# Editing an antibody against the exodeoxyribonuclease VII small subunit

The starting design was an antibody Fv modelled across helices and loops of the exodeoxyribonuclease VII small subunit from Allobaculum. All structures and binding effects here were computed rather than measured, and may be mistaken.

Target: MVQKTTAIPAPLDAQGQPMSFQKAMKRLEEIVNQLNDPNLDLETALVLYKEGLQISQFCSQQLDQFQMEMNQLSAQANRGDVHEA

Starting design: VH: EVQLVESGGALVQPGRSLRLSCAASGFTFSYYAMHWVRQAPGKGLEWVSGISGDGDDTGYADSVKGRFTISRDNAKNSLYLQVNSLRAEDTALYYCVKDRLKAGSPLQPLNSFAYWGQGTLVTVSS VL: DIVMTQFPLSLPVTPGEPASISCRSSQSLLYLDVVDALDWYLQKPGQSPQLLIYLVSNRASGVPDRFSGSGSGTDFTLKISRVEAEDVGVYYCMQSLQPPTFGQGTRLEIK

Structure prediction before any mutation:
């Protein structure tokens, strides 16, 4: 049985507010930089990996939704649907 | 060598304001979250506020929310704490603190306080 | 906020003997099933606090190996295998889940 993915909620920022896509991408970049620290202890690295995985999944879902919207706009333009707008 | 030098502490009356400063050197200042931790005379330690390396995220202890504002100037390697509406219970030695972790949020878990300055004394009395 | 409680509050020790300081949190410090968010700090007389142990058992740079940390969940211990005169001061545990909170301190003194 193939399960559909459910919507992944926005991760929370330091103030407990849902992250925008831009803030989530920024946090993901920070996590990658933190993980490249050669002096990082294993426990902190595992925590950062778990956080990064959650944020990456959220960002991936947002990009997929954006791509679907762009495909719909391209399809409308190719059919002439936008001639009335 | 990491150095943190606080200044701006003074004796003031209740309701007044001060601006505390911390000059940082010996590390890439913008990479690290910074914190203020205070210690009332003869008492223990209390985390007051923190700010991310780029300054975008801030956090405050409930006892100071709405009265204190943390900021930083990465071009000047300086950390600041604006302390408004001071009360007698704000009397303390205020430490500038460097976080262990690069580019972390001051409100995310696992922040360890790797380096401390010598502190600047704020005394609030009538 | 998470309350941190230390035992004992005062610890007189003979030089060369072991010392043990306990710290208890009001709730589990285990974060993401990976690590307990518990640090130890030492404040020597007339000095600023210094990081001693982070994340339960990791010694900070320059900390002698006679210091060790252990524990999990809500119960944590700092041990000094052989106390030296330079070890006097106040020891604080701190939890870093959020917001950070400190124990009330344990004053270690030479008898």
């Amino acid at each position: 049985m193939v399960q559909k993915t459910t919507a992944i909620p926005a991760p929370l920022d330091a103030q407990g507010q849902p992250m925008s896509f831009q803030k989530a991408m920024k946090r993901l970049e920070e996590i990658v930089n933190q993980l490249n620290d050669p002096n990082l202890d294993l426990e902190t690295a595992l925590v950062l990996y778990k956080e990064g995985l959650q944020i990456s999944q959220f960002c991936s879902q947002q990009l997929d939704q954006f791509q679907m919207e762009m495909n719909q706009l391209s399809a409308q333009a190719n059919r002439g649907d936008v001639h009335e707008a | 060598e990491v150095q943190l030098v606080e200044s701006g502490g003074a004796l003031v009356q209740p309701g007044r304001s001060l601006r505390l400063s911390c000059a940082a050197s010996g590390f890439t200042f913008s990479y690290y979250a910074m914190h203020w931790v205070r210690q009332a005379p003869g008492k223990g330690l209390e985390w007051v506020s923190g700010i991310s390396g780029d300054g975008d995220d801030t956090g405050y202890a409930d006892s100071v929310k709405g009265r204190f504002t943390i900021s930083r100037d990465n071009a000047k390697n300086s950390l600041y704490l604006q302390v408004n509406s001071l009360r007698a219970e704000d009397t303390a030695l205020y430490y500038c603190v460097k976080d262990r972790l690069k580019a972390g949020s001051p409100l995310q878990p696992l922040n360890s306080f790797a380096y401390w300055g010598q502190g600047t004394l704020v005394t609030v009395s009538s | 906020d998470i309350v941190m409680t230390q035992f004992p509050l005062s610890l007189p020790v003979t030089p060369g003997e072991p010392a043990s300081i306990s710290c208890r949190s009001s709730q589990s410090l285990l974060y993401l099933d990976v690590v307990d968010a518990l640090d130890w700090y030492l404040q020597k007389p007339g000095q600023s606090p210094q990081l001693l142990i982070y994340l339960v058992s990791n010694r900070a740079s320059g900390v002698p190996d006679r210091f060790s940390g252990s524990g999990s969940g809500t119960d944590f211990t700092l041990k000094i295998s052989r106390v030296e005169a330079e070890d006097v001061g106040v020891y604080y545990c701190m939890q870093s889940l959020q917001p950070p909170t400190f124990g009330q301190g344990t004053r270690l003194e030479i008898k």

Numbering runs sequentially along each chain. Antibody residues are labelled heavy or light, and unlabelled residues are the target's. Aspartates in heavy CDR-H2 paired with Lys23 and Lys26, CDR-H3 reached from Ala14 to Val47, and the light chain covered Asp41 to Lys50. Each mutant was built from the current lead, initially this design, and compared with it.

## CDR-H3 and the neighbouring light chain

The first mutant combined heavy R100Q with light Y31N and L55Y. Heavy Arg100 had formed a salt bridge with Asp41 and a hydrogen bond with Thr44, light Tyr31 had rested on Val47, and light Leu55 had grazed Asp41, Glu43 and Thr44. Under these edits, predicted binding was far worse. No reliable pose emerged, perhaps because a charge pair and a nonpolar contact were removed together.

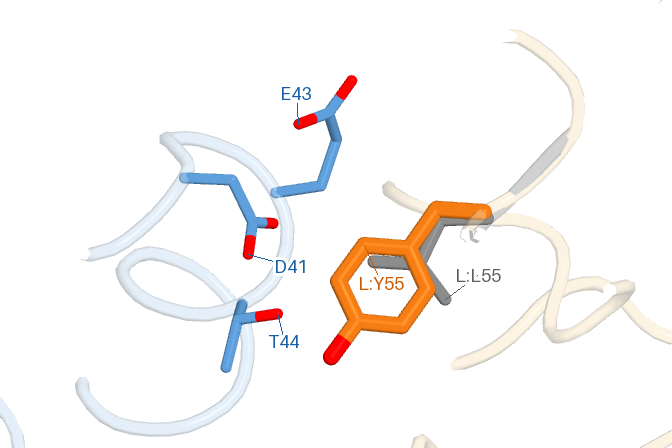
Light L55Y overlaid on the earlier pose near Asp41, Glu43 and Thr44, with the old side chain gray, the new orange and the target blue. Dashes in these pictures mark polar contacts in a single prediction; only those that persist from model to model count as bonds in the text.

Heavy S105Y and P106Q replaced residues with no lasting target contact. As for this pair, the antibody ended up binding far better in the prediction, and the mutant became the current lead. Heavy Tyr105 lay against Lys26 and Glu30, while heavy Gln106 hydrogen-bonded to the Leu12 backbone and met Asp13 and Met19. Heavy Asp54 and Asp56 switched from Lys26 to Lys23. Together, the larger side chains probably engaged unused surface.

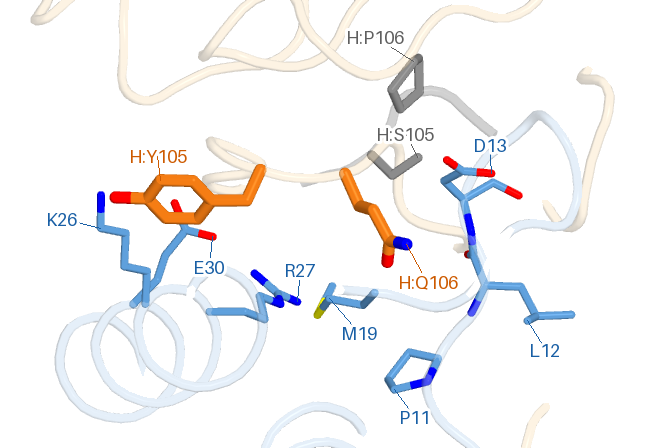
Heavy S105Y and P106Q among Leu12, Asp13, Met19, Lys26 and Glu30.

Next came heavy Q108Y and light N58S, where the old residues had leaned on Arg27 and Asp41, respectively. With both present, the modelled hold loosened. The tyrosine reached Met19 and Arg27, but the serine only brushed Glu43. The pose shifted and the Lys23 salt bridges broke, possibly outweighing the added packing.

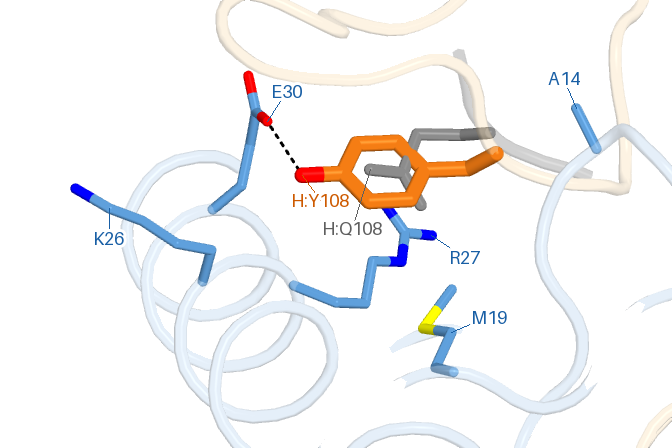
Heavy Q108Y near Ala14, Met19 and Arg27.

Heavy L107F and light S57E altered residues that had just skimmed Ala14 and Glu43, respectively. Under these edits, computed binding was much worse. The phenylalanine found little to touch, the Lys23 salt bridges were lost, and the new glutamate sat near Glu43, where like charges probably repelled.

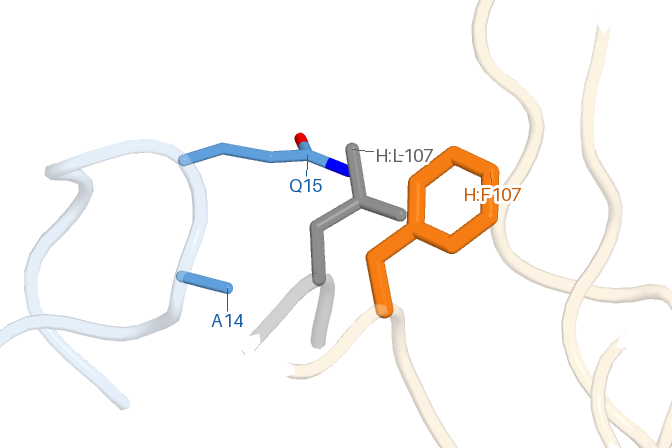
Heavy L107F beside Ala14 and Gln15.

Heavy Q108Y and light N58S returned, now with heavy K102P. The lysine had lain against Glu30 and Gln34, its backbone bonding to Arg27 and Gln34. This mutant ended up with better predicted binding and became the current lead. The proline kept the packing and the Arg27 bond, heavy Tyr108 met Ala14, and light Ser58 hydrogen-bonded to Glu43. Since the other two edits had fared worse without it, the proline made the difference here, perhaps by stiffening the loop.

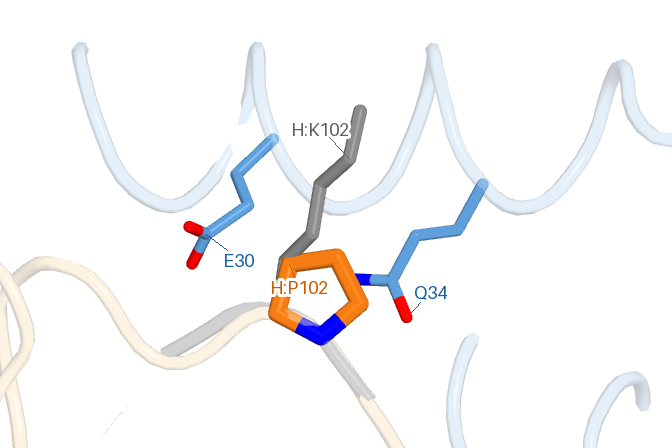
Heavy K102P against Glu30 and Gln34.

## Around Thr44 and Val47

Heavy L101D came with light V35N and L55S. Heavy Leu101 had covered Thr44, light Val35 had met Glu43 and Val47, and light Leu55 had met Glu43 and Thr44. With these edits present, the predicted hold loosened sharply. The complex could not be modelled with confidence. Polar side chains probably suited this patch poorly, particularly an aspartate approaching an acidic region.

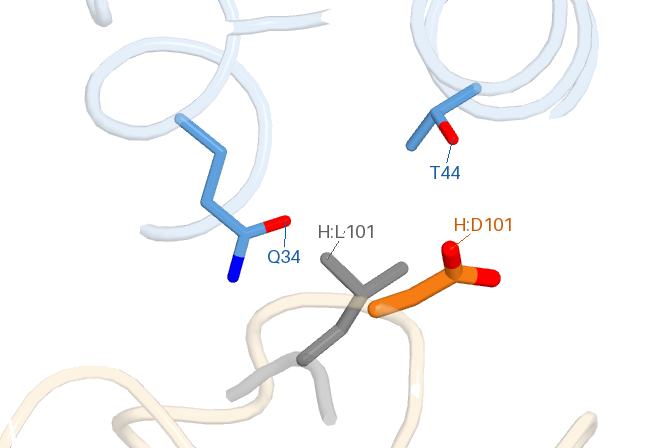
Heavy L101D near Gln34 and Thr44.

Heavy L110G removed a side chain resting on Val47, while light L97I changed one with no stable target contact. Under this pair, modelled binding was worse. Neither new residue engaged the target, and heavy Asp57 and Tyr108 left Ala14. The contacts did not reveal which edit was responsible.

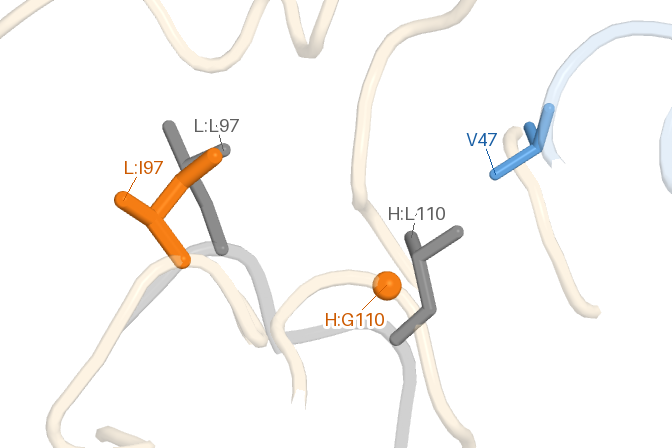
Heavy L110G and light L97I, shown with Val47.

## CDR-H2 and CDR-H3 along the Asp13 to Gln34 stretch

Heavy D57Y was paired with light L55H. The aspartate had bonded to the Ala14 backbone while sitting near the like-charged Asp13, and the leucine had covered Glu43 and Thr44. The antibody ended up binding far worse in the model. The tyrosine lay against Asp13 and Lys23, the histidine scarcely reached Thr44, and heavy Gln106 lost its Leu12 bond. The bulky tyrosine may have disturbed the target's loop while light-chain packing thinned.

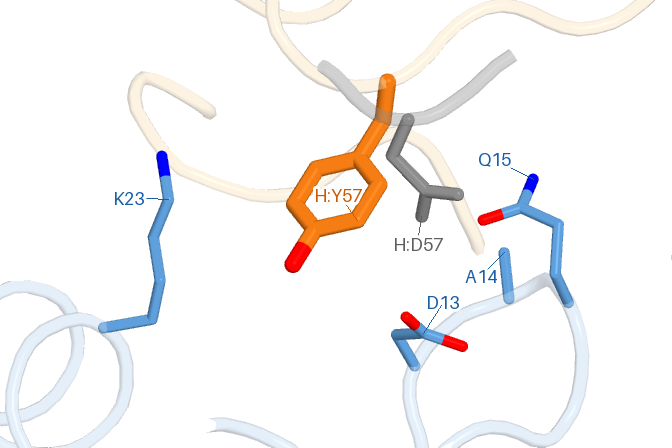
Heavy D57Y among Asp13, Ala14, Gln15 and Lys23.

Heavy P102R and Y105S replaced the proline against Glu30 and Gln34 and the tyrosine against Lys26, Arg27 and Glu30. With both present, the computed hold loosened. The arginine kept the proline's contacts and added a backbone bond to Gln34, but the serine made only glancing contact and the Lys23 salt bridges disappeared. Losing the ring's broad surface was a plausible cause.

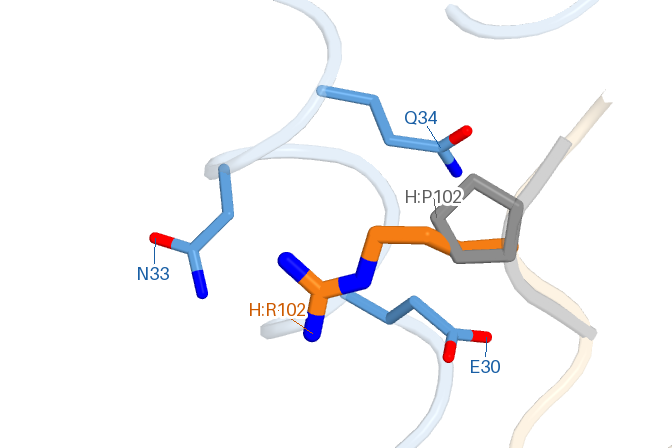
Heavy P102R beside Glu30, Asn33 and Gln34.

Heavy L101F and G104S changed the leucine on Thr44 and a glycine whose backbone bonded to Glu30. Under these edits, predicted binding was worse. The phenylalanine extended to Val47 and the serine added a hydrogen bond to Glu30, yet the pose moved and the Lys23 salt bridges broke. The extra bulk may have displaced the antibody.

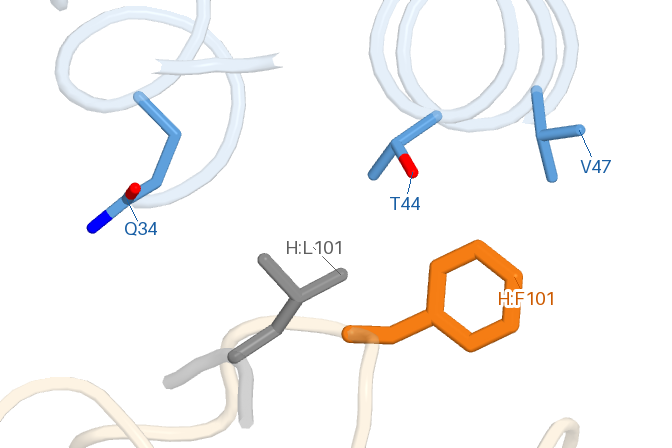
Heavy L101F near Gln34, Thr44 and Val47.

## The light chain at Asp41

Light Y54A and L55R replaced a framework tyrosine that hydrogen-bonded to Asp41 and the leucine on Glu43 and Thr44. This mutant ended up with weaker predicted binding. The alanine lost contact, and the arginine bonded to Thr44 and paired with Asp41, while heavy Arg100 lost that same salt bridge. The new charge apparently displaced an existing partner, leaving the missing tyrosine uncompensated.

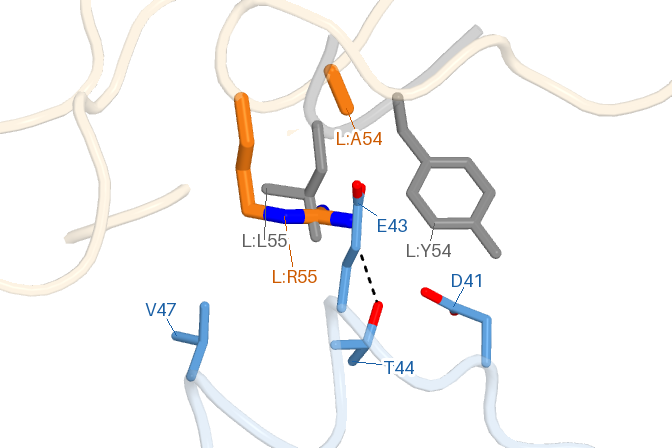
Light L55R and Y54A around Asp41, Glu43, Thr44 and Val47.

## The heavy chain around Asp13, Lys23 and Glu30

Heavy D57S changed the aspartate beside Asp13 and Ala14, and heavy L110G again removed the leucine on Val47. With both present, the modelled hold tightened, making this mutant the current lead. The serine hydrogen-bonded to Lys23, the glycine made no lasting contact, and heavy Gln106 traded its Leu12 bond for one to Asp13. Heavy Asp54 lost its Lys23 salt bridge. Relief of repulsion near Asp13 was a likely benefit, though neither edit was tested alone.

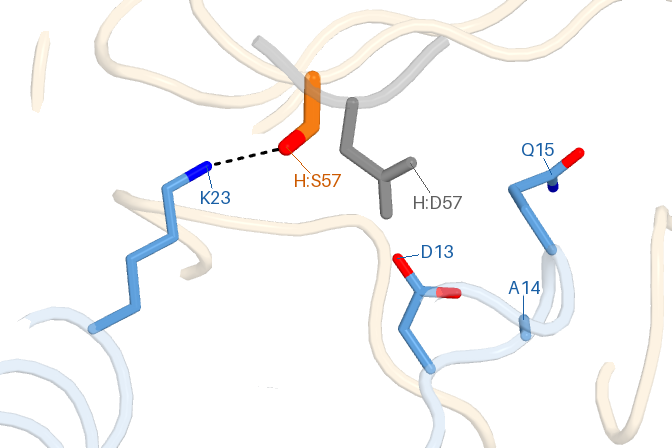
Heavy D57S near Asp13, Ala14, Gln15 and Lys23.

Heavy Y31F and Y108R came with light S58I. Heavy Tyr31 had grazed Glu30, heavy Tyr108 had rested on Met19 and Arg27, and light Ser58 had bonded to Glu43. Under these edits, computed binding was worse. The phenylalanine changed little, and the isoleucine lay against Asp41 and Glu43 without that bond. The arginine paired with Glu51 but approached Arg27, and heavy Gln106 lost hydrogen bonds. Repulsion and lost bonds probably outweighed the gains.

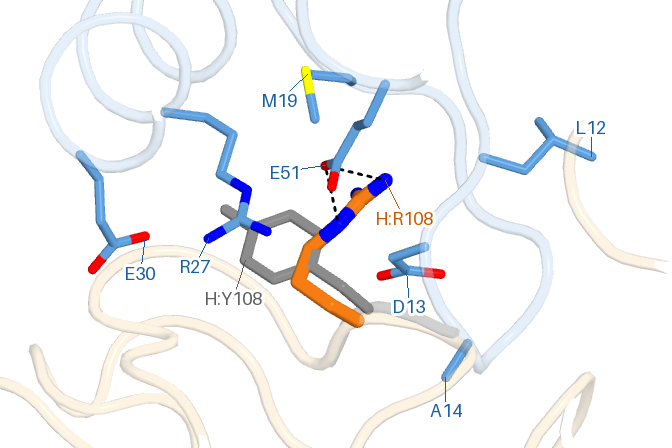
Heavy Y108R near Met19, Arg27 and Glu51.

Heavy T58L and G59Y altered residues that had only brushed Gln15. The antibody ended up binding far worse in the prediction. The leucine made no lasting contact, while the tyrosine bonded to Asp13 and met Gln15. Heavy Arg100 lost its Asp41 salt bridge and heavy Gln106 its Pro18 backbone bond, suggesting that the added bulk unsettled CDR-H3.

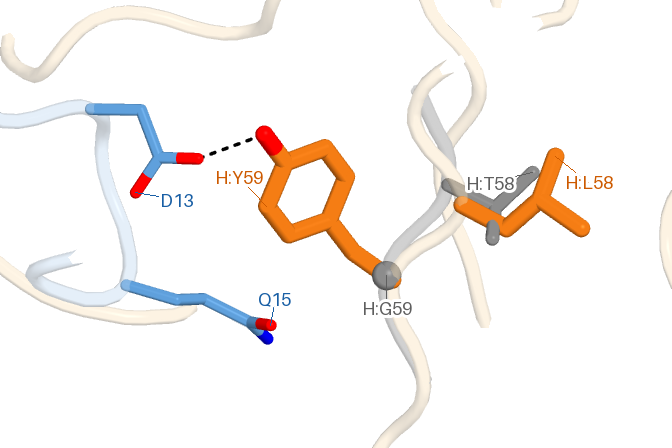
Heavy G59Y and T58L beside Asp13 and Gln15.

Heavy G104D and Y105W replaced the glycine bonded to Glu30 and the tyrosine lying on Lys26 and Glu30. With both present, the predicted hold loosened greatly. No dependable pose was found. The aspartate may have repelled Glu30, or the tryptophan may have been too large.

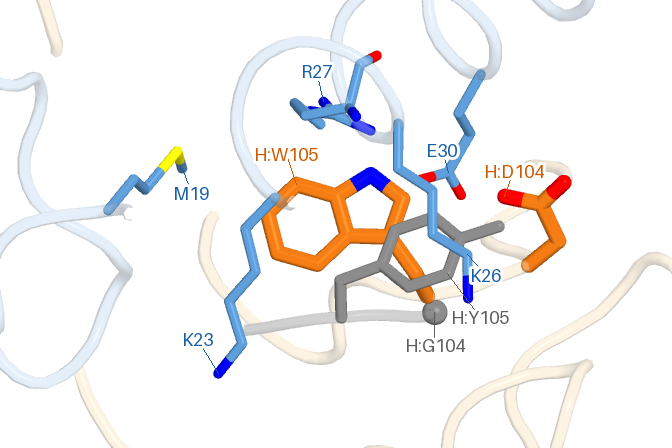
Heavy Y105W and G104D near Lys23, Lys26, Arg27 and Glu30.

## What the target wants

The best design carried heavy D57S, K102P, S105Y, P106Q, Q108Y and L110G with light N58S. It was predicted to bind far better than the start, with a confidently modelled interface.

Final design: VH: EVQLVESGGALVQPGRSLRLSCAASGFTFSYYAMHWVRQAPGKGLEWVSGISGDGDSTGYADSVKGRFTISRDNAKNSLYLQVNSLRAEDTALYYCVKDRLPAGYQLYPGNSFAYWGQGTLVTVSS VL: DIVMTQFPLSLPVTPGEPASISCRSSQSLLYLDVVDALDWYLQKPGQSPQLLIYLVSSRASGVPDRFSGSGSGTDFTLKISRVEAEDVGVYYCMQSLQPPTFGQGTRLEIK

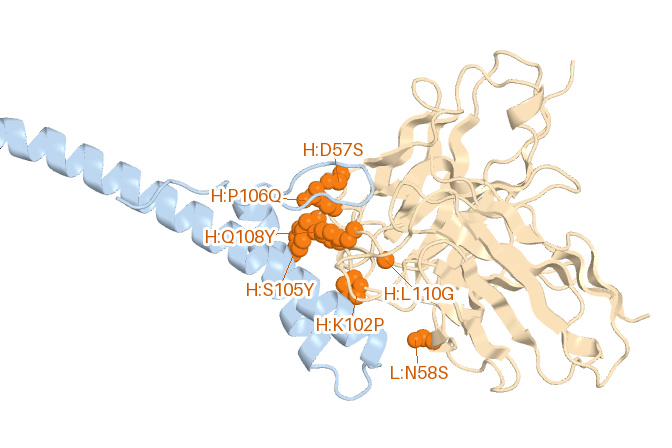
The final complex, with the target pale blue, the antibody pale orange and the changed side chains as orange spheres.

Although edits were tested in groups, the predictions favored a CDR-H3 with proline at heavy 102, glycine at heavy 104, tyrosine at heavy 105 over Lys26 and Glu30, and a hydrogen-bonding glutamine at heavy 106 reaching the Asp13 loop. Tyrosine at heavy 108 suited Met19 and Arg27 in the company of that proline. Lys23 was best served by heavy Asp56 and a small, neutral heavy Ser57.

Across the site, the predictions favored keeping heavy Arg100 and light Tyr54 on Asp41, light Ser58 on Glu43, and nonpolar cover over Thr44 and Val47 from heavy Leu101 and light Tyr31, Val35 and Leu55. They disfavored like charges near Asp13, Arg27, Glu30 or Glu43, extra bulk at heavy 57 to 59, and new contacts bought by displacing established ones.